# Refining a minibinder against a bacterial metal-binding protein

Target, a metal-binding protein from Gammaproteobacteria, possibly a single domain: MNRSITSLMLSSALLLGGAATAQAAMPDEATLYMNPECGCCHEYARLLEERGVAVTVIDDVEVGKIKQQVGLPYGKGSCHTTLMGDYAIEGHVPFEAIETLFKQRLNVGGIGLAGMPIGTPGMPGPKQGDWEVYQFTDQEPMPFMTL

Starting minibinder, 94 residues: GYITAEEYDEENGMYYFEFESEEGEIFDIYILEDLKNLKEDEKELKKLVEKVVEKVKEKYAEYLEEFPALEFKFEDYDIFINKDGDKYEILIVN

Predicted starting complex, target first:
Amino acid sequence: MNRSITSLMLSSALLLGGAATAQAAMPDEATLYMNPECGCCHEYARLLEERGVAVTVIDDVEVGKIKQQVGLPYGKGSCHTTLMGDYAIEGHVPFEAIETLFKQRLNVGGIGLAGMPIGTPGMPGPKQGDWEVYQFTDQEPMPFMTL
Amino acid sequence: GYITAEEYDEENGMYYFEFESEEGEIFDIYILEDLKNLKEDEKELKKLVEKVVEKVKEKYAEYLEEFPALEFKFEDYDIFINKDGDKYEILIVN
């Protein structure tokens, strides 16, 4: 009497729910250069830390020299300069723009937002208009994002 | 110079003033007040606007030609400045 039964059904689609490290698009460290009495600069650093970035604040150097070293375009500066990975981040750049920079990995010196517009990260008040984030090398800045 | 426009944003607790200098520079000044300490003395706010503009022009005009962003303290206020060409945006926080 009968019978071989049968085929191992090897159709176990093992969905390994491994712990996906949700990799932040931003590096986990930054250095922020500012003048000592800049409250909005400190707030920007605090907001970066809320996003898991360990921020070293340096407030005992001439910030203008750091801006020159990174090749910041004239007239496009802000109250602080943040170094992240291989990039300079000038001013109160919204974090979406930083995340986009690191996803694209552009071959540039950095990105920036001129001045310190009302309502940007670290600034008080409501947003007043569009924010024109630029990208730069040691040459003319170019558009990067409008937020 | 003199104040050329004014507006109050009740939702955000924010006063707006436009100031034009004799040189034709435009200052957009926003005063953001803590709602707990809201004052409605318009005369005092206009005096504050004029004092802040005078301080900026006297002390920081040359700096702002090169560095178009500045924070400083003035009396009990925090002052935040942007400059774009001949236009200034100033936020005053109590």
């Amino acid at each position: 009497m009968n019978r071989s039964i049968t085929s191992l059904m090897l159709s176990s689609a093992l969905l390994l729910g491994g712990a996906a490290t949700a990799q932040a698009a931003m590096p986990d460290e930054a250095t922020l250069y500012m003048n000592p009495e800049c409250g909005c600069c400190h707030e920007y650093a605090r907001l970066l830390e809320e996003r898991g970035v360990a921020v070293t604040v340096i407030d005992d150097v001439e910030v203008g020299k750091i801006k020159q070293q990174v090749g910041l375009p004239y007239g496009k500066g802000s109250c602080h300069t943040t170094l992240m990975g291989d990039y300079a981040i000038e001013g109160h750049v919204p974090f979406e723009a930083i995340e986009t920079l690191f996803k694209q990995r552009l071959n540039v010196g950095g990105i920036g937002l001129a001045g310190m517009p009302i309502g940007t990260p670290g600034m008080p008040g409501p947003k007043q208009g569009d924010w024109e984030v630029y990208q730069f090398t040691d040459q003319e800045p170019m558009p990067f994002m409008t937020l | 110079g003199y104040i050329t426009a004014e507006e109050y944003d009740e939702e955000n607790g924010m006063y707006y003033f436009e100031f034009e200098s004799e040189e034709g520079e435009i200052f957009d000044i926003y005063i953001l007040e803590d709602l707990k300490n809201l004052k409605e003395d318009e005369k005092e706010l206009k005096k504050l606007v004029e004092k802040v503009v005078e301080k900026v022009k006297e002390k920081y005009a040359e700096y702002l030609e090169e560095f178009p962003a500045l924070e400083f303290k003035f009396e009990d206020y925090d002052i935040f400045i942007n400059k774009d060409g001949d236009k200034y945006e100033i936020l005053i926080v109590n």

The target site consists mostly of loops, including Gly77 to Cys79, Ala114 to Ile118 and Met123 to Pro126, with Gly39, Cys40, Gly64 and Lys67 in helices. The binder meets it mainly with its strands.

All structures and outcomes here are computed, and none is measured. Each step makes substitutions in the best design so far, called the reference, and is compared with it. Residues belong to the binder unless marked as the target's.

## Step 1: p.Met14Ser + p.Pro68Gln + p.Glu71Ile

This combination is predicted to impair binding greatly. In the reference, Met14 rests on target Pro126, Pro68 lies against target Gly77, and Glu71 hydrogen-bonds to the backbone of target Gly39 and Cys40. Isoleucine cannot make those bonds, but the variant has no reliable modelled pose, so its contacts cannot be read.

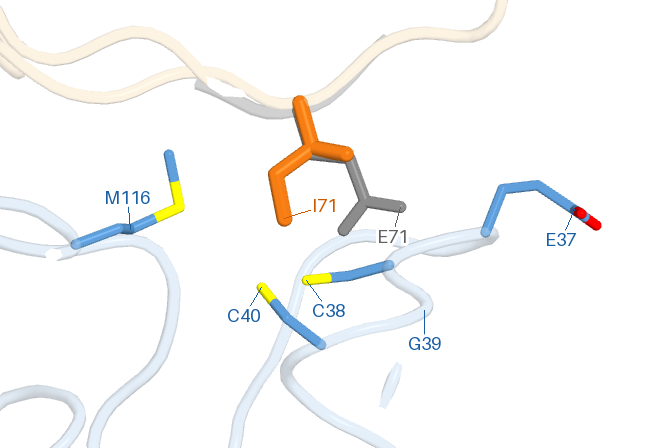
p.Glu71Ile near target Cys38, Gly39 and Cys40, with the old side chain gray, the new one orange and target residues blue. Here and below, any dashes link polar atoms that lie close in one sampled model; some don't hold up in repeat predictions, and the text doesn't count them.

## Step 2: p.Met14Leu + p.Leu70Tyr + p.Ile81Ala

The variant outperforms the start in silico and becomes the reference. Leu14 keeps the nonpolar contact with target Pro126. Positions 70 and 81 still only graze target Met116, though Tyr70 also brushes target Asn35. Elsewhere, Glu66 gains contact with target Tyr74, and Pro68 with target Gly75. A subtle resettling may explain the gain, but no single substitution can be credited.

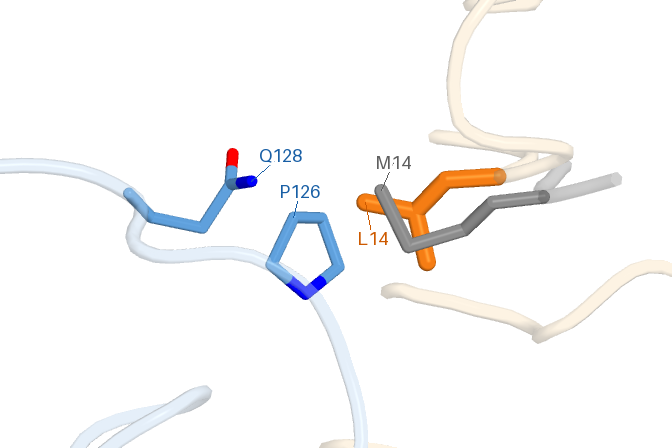
p.Met14Leu beside target Pro126 and Gln128.

## Step 3: p.Glu66Gly + p.Pro68Val + p.Ala81Ile

The calculation disfavors this set. Gly66, at the end of the binder's helix, gives up target Tyr74, while Val68 in the following loop leaves target Gly75 and Gly77. Phe67 also loses target Lys67. Restoring Ile81 changes little locally, so a loosened helix end is the likelier cause.

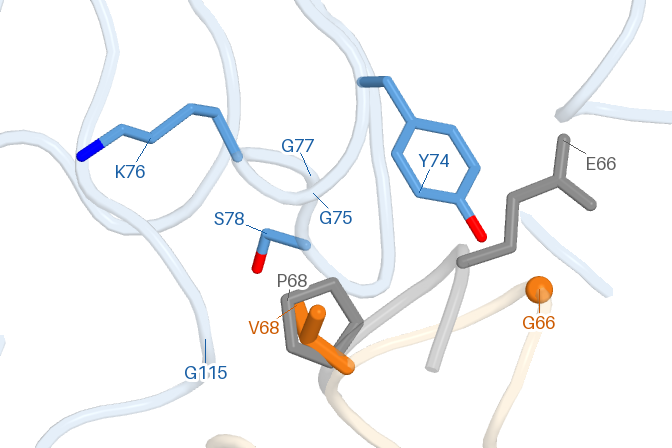
p.Pro68Val + p.Glu66Gly near target Tyr74, Gly75 and Gly77.

## Step 4: p.Pro68Phe + p.Glu71Asp + p.Leu91Ser

Here the design underperforms by a wide margin in silico. Asp71 keeps the charge but touches target Cys38 instead of bonding to target Gly39 and Cys40, perhaps because it is a methylene too short. Small, polar Ser91 largely abandons the hydrophobic patch of target Ile118 and Pro124. Phe68 trades target Gly77 for target Tyr74, which Glu66 loses.

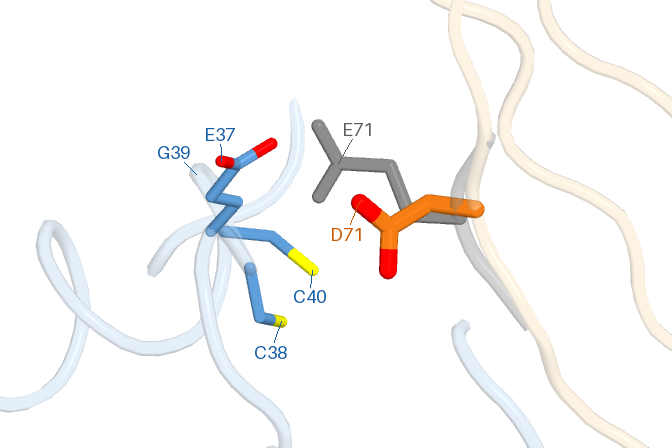
p.Glu71Asp beside target Cys38, Gly39 and Cys40.

## Step 5: p.Tyr70Arg + p.Leu91Met

Binding is predicted to suffer. Met91 covers target Ile118 and Pro124 as leucine does, Arg70 drops a faint contact with target Asn35, and Tyr30 loses target Gln128. These modest changes do not clearly explain the result.

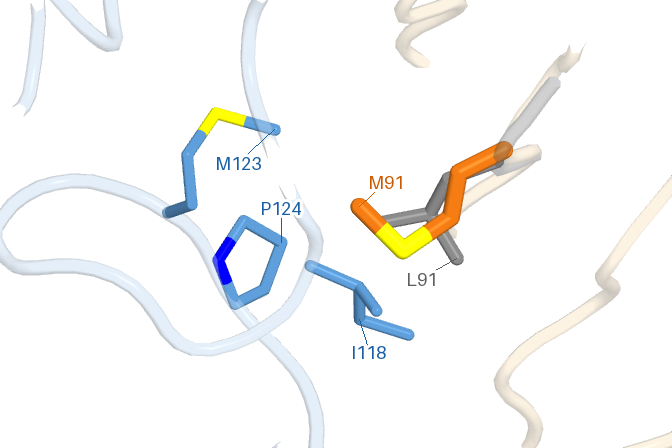
p.Leu91Met with target Ile118, Met123 and Pro124.

## Step 6: p.Glu65Tyr + p.Phe67Pro + p.Leu91Ile

This trio underperforms in silico. Pro67 loses the aromatic ring's packing against target Gly64 and Lys67, and Tyr65 no longer skims target Tyr74 and Gly75. Glu66, Pro68 and Ala69 shed contacts too, suggesting that proline distorts the helix end. Ile91, branched nearer the backbone than leucine, holds target Ile118 but misses target Pro124.

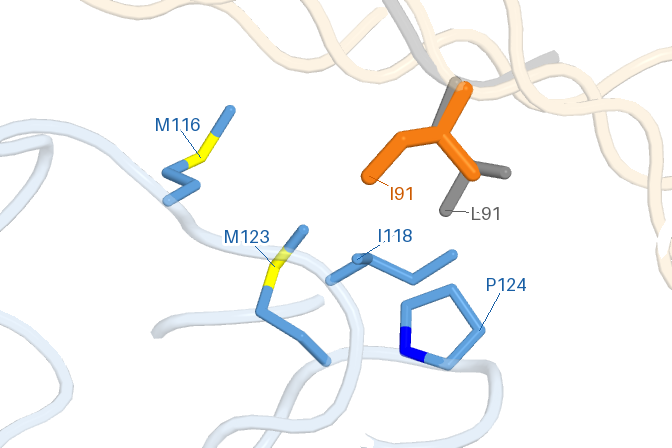
p.Leu91Ile near target Ile118 and Pro124.

## Step 7: p.Pro68Gly + p.Asn82Ser

The pair is predicted to improve binding and is carried forward. Gly68 only grazes target Gly77 and Gly115, yet its neighbors gain: Phe67 forms a backbone-to-backbone hydrogen bond with target Ser78, and Ala69 reaches target Cys79. Glycine's small size and flexibility may let the chains approach more closely.

The shorter Ser82 packs less against target Met116 but preserves the hydrogen bond to its backbone, while Val93 loses target Pro124. Either substitution could contribute to the gain.

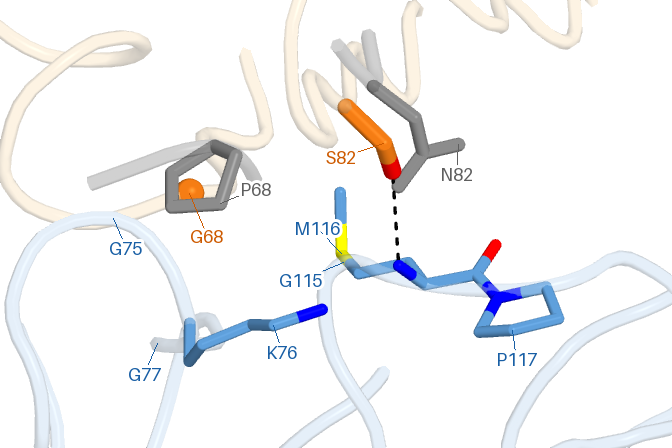
p.Asn82Ser + p.Pro68Gly near target Gly77, Gly115 and Met116.

## Step 8: p.Glu65Asp + p.Glu66Gly

Shortening these helix side chains is disfavored by the calculation. Asp65 remains peripheral, and Gly66 merely brushes target Tyr74, where glutamate packed. Phe67 picks up that tyrosine but loses target Gly64 and its bond to target Ser78. Tyr63 also loses a hydrogen bond to target Asn35. Glycine tends to destabilize helices, which could explain the spreading disturbance.

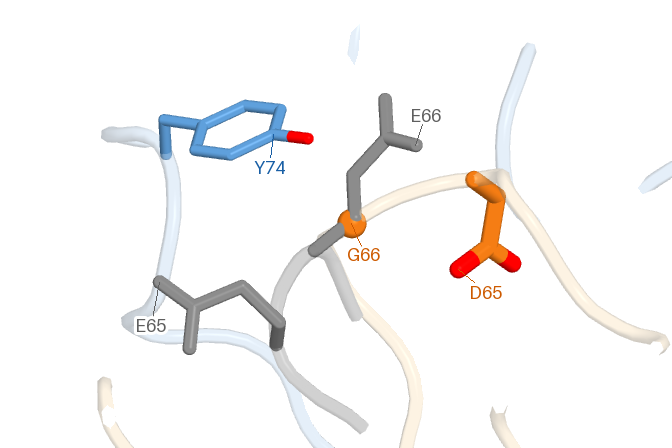
p.Glu66Gly + p.Glu65Asp beside target Tyr74.

## Step 9: p.Leu14Met + p.Glu65Asp + p.Glu66Gly

The variant underperforms the reference in silico. Met14 retains target Pro126 but not target Gln128, which Leu14 now reaches. Asp65 has no lasting contact, and Gly66 again weakens the contact with target Tyr74. Because the helix pair is already disfavored alone, this says little about methionine.

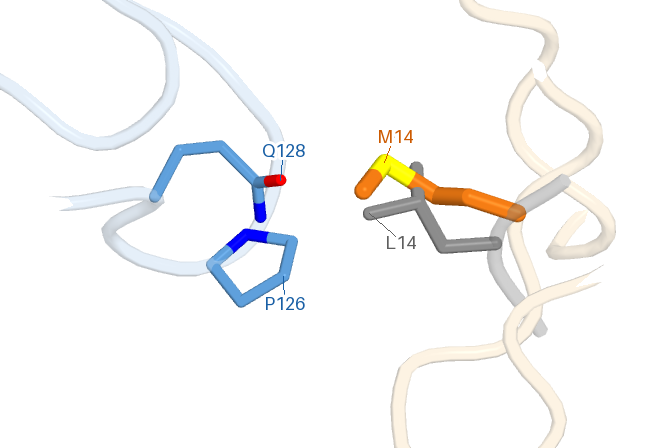
p.Leu14Met with target Pro126 and Gln128.

## Step 10: p.Tyr30Arg + p.Tyr70Phe + p.Leu91Phe

Predicted binding is essentially unchanged, and the reference stays. Phe91 covers target Ile118 and Pro124, Phe70 keeps tyrosine's faint contacts, and Arg30 holds target Ile118 while losing target Gln128. Hydrogen bonds from Phe67 to target Ser78 and from Ser82 to target Met116 disappear, as does Glu89's contact with target Ile118. The contacts do not show what compensates.

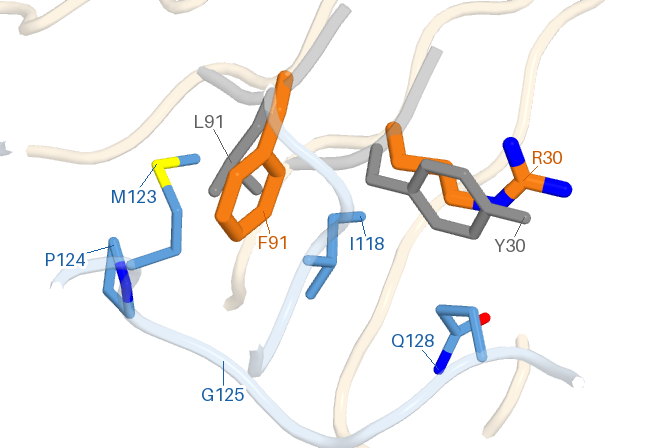
p.Leu91Phe + p.Tyr30Arg near target Ile118, Pro124 and Gln128.

## Step 11: p.Tyr63Trp + p.Phe67Trp + p.Ala69Tyr

These larger aromatics are predicted to impair binding. Trp63 loses the hydrogen bond to target Asn35. Trp67 retains its packing, but its backbone bond shifts from target Ser78 to Gly77, and Tyr69 exchanges target Gly115 for Gly77.

Although Leu14 and Glu89 gain contacts with target Ile118, Glu71 loses its bonds to target Gly39 and Cys40, and Phe80 leaves target Pro124. The added bulk may push the binder out of register.

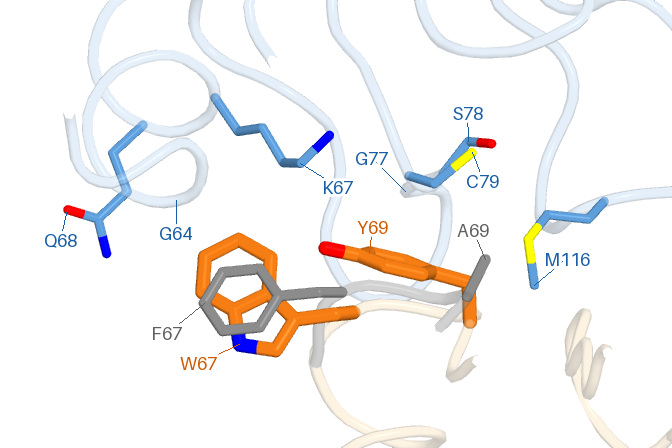
p.Ala69Tyr + p.Phe67Trp near target Lys67, Gly77, Ser78 and Met116.

## Step 12: p.Tyr70Lys + p.Glu71Phe

The calculation disfavors the pair. Lys70 stays marginal, while Phe71 lies against target Glu37 and Cys38 with no polar group to bond to target Gly39 and Cys40. Such backbone amides near a helix start typically suit a carboxylate, so its removal plausibly matters. Tyr63 also loses target Asn35, and the backbone bond of Phe67 slips to target Gly77.

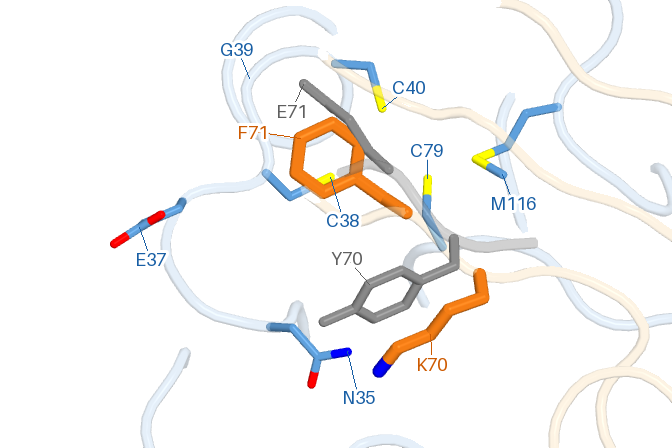
p.Glu71Phe + p.Tyr70Lys near target Asn35, Glu37, Cys38 and Gly39.

## Step 13: p.Glu66Gly + p.Phe67Lys + p.Ala69Ser

In silico, this design underperforms. Ser69 preserves alanine's contacts, but Gly66 barely reaches target Tyr74. Lysine at binder position 67 loses both the ring's packing and the bond to target Ser78, and it brings a like charge near target Lys67. The cost probably lies in the helix.

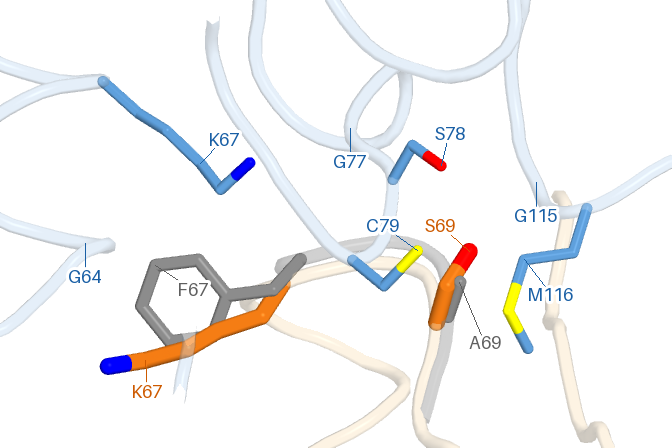
p.Ala69Ser + p.Phe67Lys near target Gly64, Lys67 and Ser78.

## Step 14: p.Asp34Arg + p.Asp78Arg + p.Asp84Val

Replacing these aspartates is favored by the calculation, giving a new reference. Val84 trades a salt bridge with target Lys76 for nonpolar packing on target Ala114. Arg78 now skims target Gly39 and Cys40, loop residue Arg34 stays clear of the target, and Glu89 loses target Ile118. The new packing may help, as may the acidic binder's reduced negative charge, but their effects are not separated.

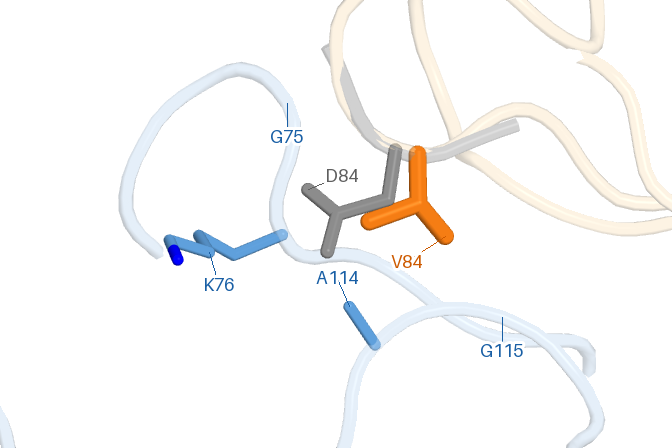
p.Asp84Val near target Lys76 and Ala114.

## Step 15: p.Phe67Asp + p.Glu71Leu

These substitutions are predicted to impair binding. Asp67 only brushes target Gly64 and Lys67 and loses the bond to target Ser78, so an opposite charge seems no replacement for the ring. Leu71 touches target Cys38 but cannot hydrogen-bond through its side chain to target Gly39 and Cys40.

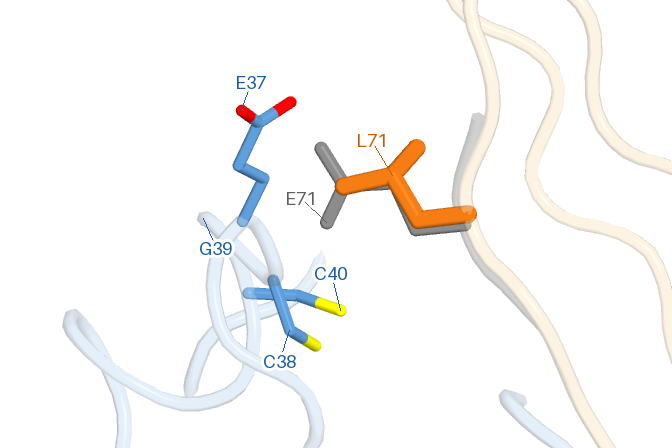
p.Glu71Leu beside target Cys38, Gly39 and Cys40.

## Step 16: p.Ala81Ile + p.Leu91Ala

The reference outperforms this variant in silico. Ile81, like alanine, hardly meets target Met116. Ala91 loses target Pro124 and scarcely reaches target Ile118. Although Val93 regains that proline, the underfilled hydrophobic patch is a plausible cause.

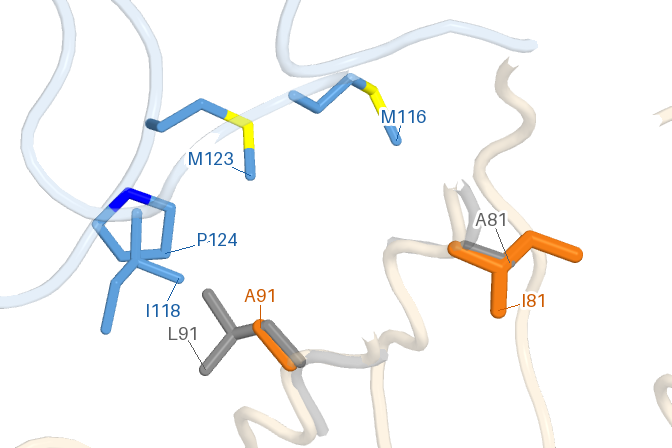
p.Leu91Ala + p.Ala81Ile near target Met116, Ile118 and Pro124.

## The resulting design

The best design comes from step 14 and includes the substitutions of steps 2 and 7. It has a confidently modelled interface and is predicted to bind far better than the start.

Final sequence: GYITAEEYDEENGLYYFEFESEEGEIFDIYILERLKNLKEDEKELKKLVEKVVEKVKEKYAEYLEEFGAYEFKFEDYRIFASKVGDKYEILIVN

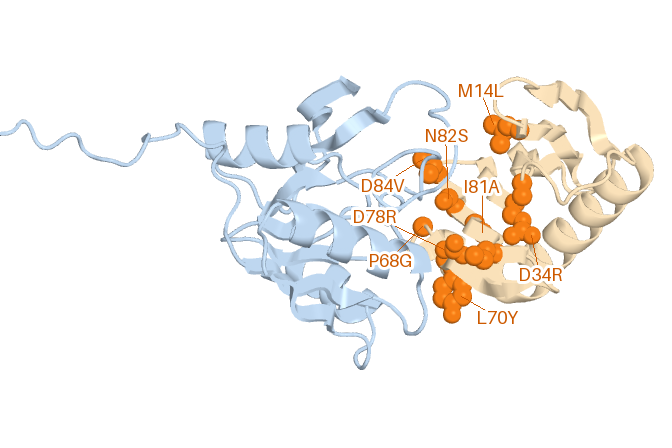
The final complex, with the target pale blue, the binder pale orange and side chains that differ from the start as orange spheres.

## What this target wants

The predictions favor Glu71 for bonding to the backbone of target Gly39 and Cys40, and Phe67 for packing on target Gly64 and Lys67 while its backbone pairs with target Ser78. Every variant replacing either residue underperforms, although each carries other substitutions too.

They also favor nonpolar coverage of the target's loops. Leu91 covers target Ile118 and Pro124, with phenylalanine apparently tolerated. Phe80, never varied, spans target Cys40, Met116, Met123 and Pro124. Leu14 and Tyr30 meet target Gln128, and Val84 meets target Ala114. Small residues fit between these anchors at Gly68, Ala69 and Ser82, while Tyr63 and Glu65 hydrogen-bond to target Asn35 and Tyr74.

With the same caution about combined substitutions, the predictions favor avoiding glycine at 66, proline or a charge at 67, bulk at 68 and 69, a positive charge at 70, and small side chains at 91.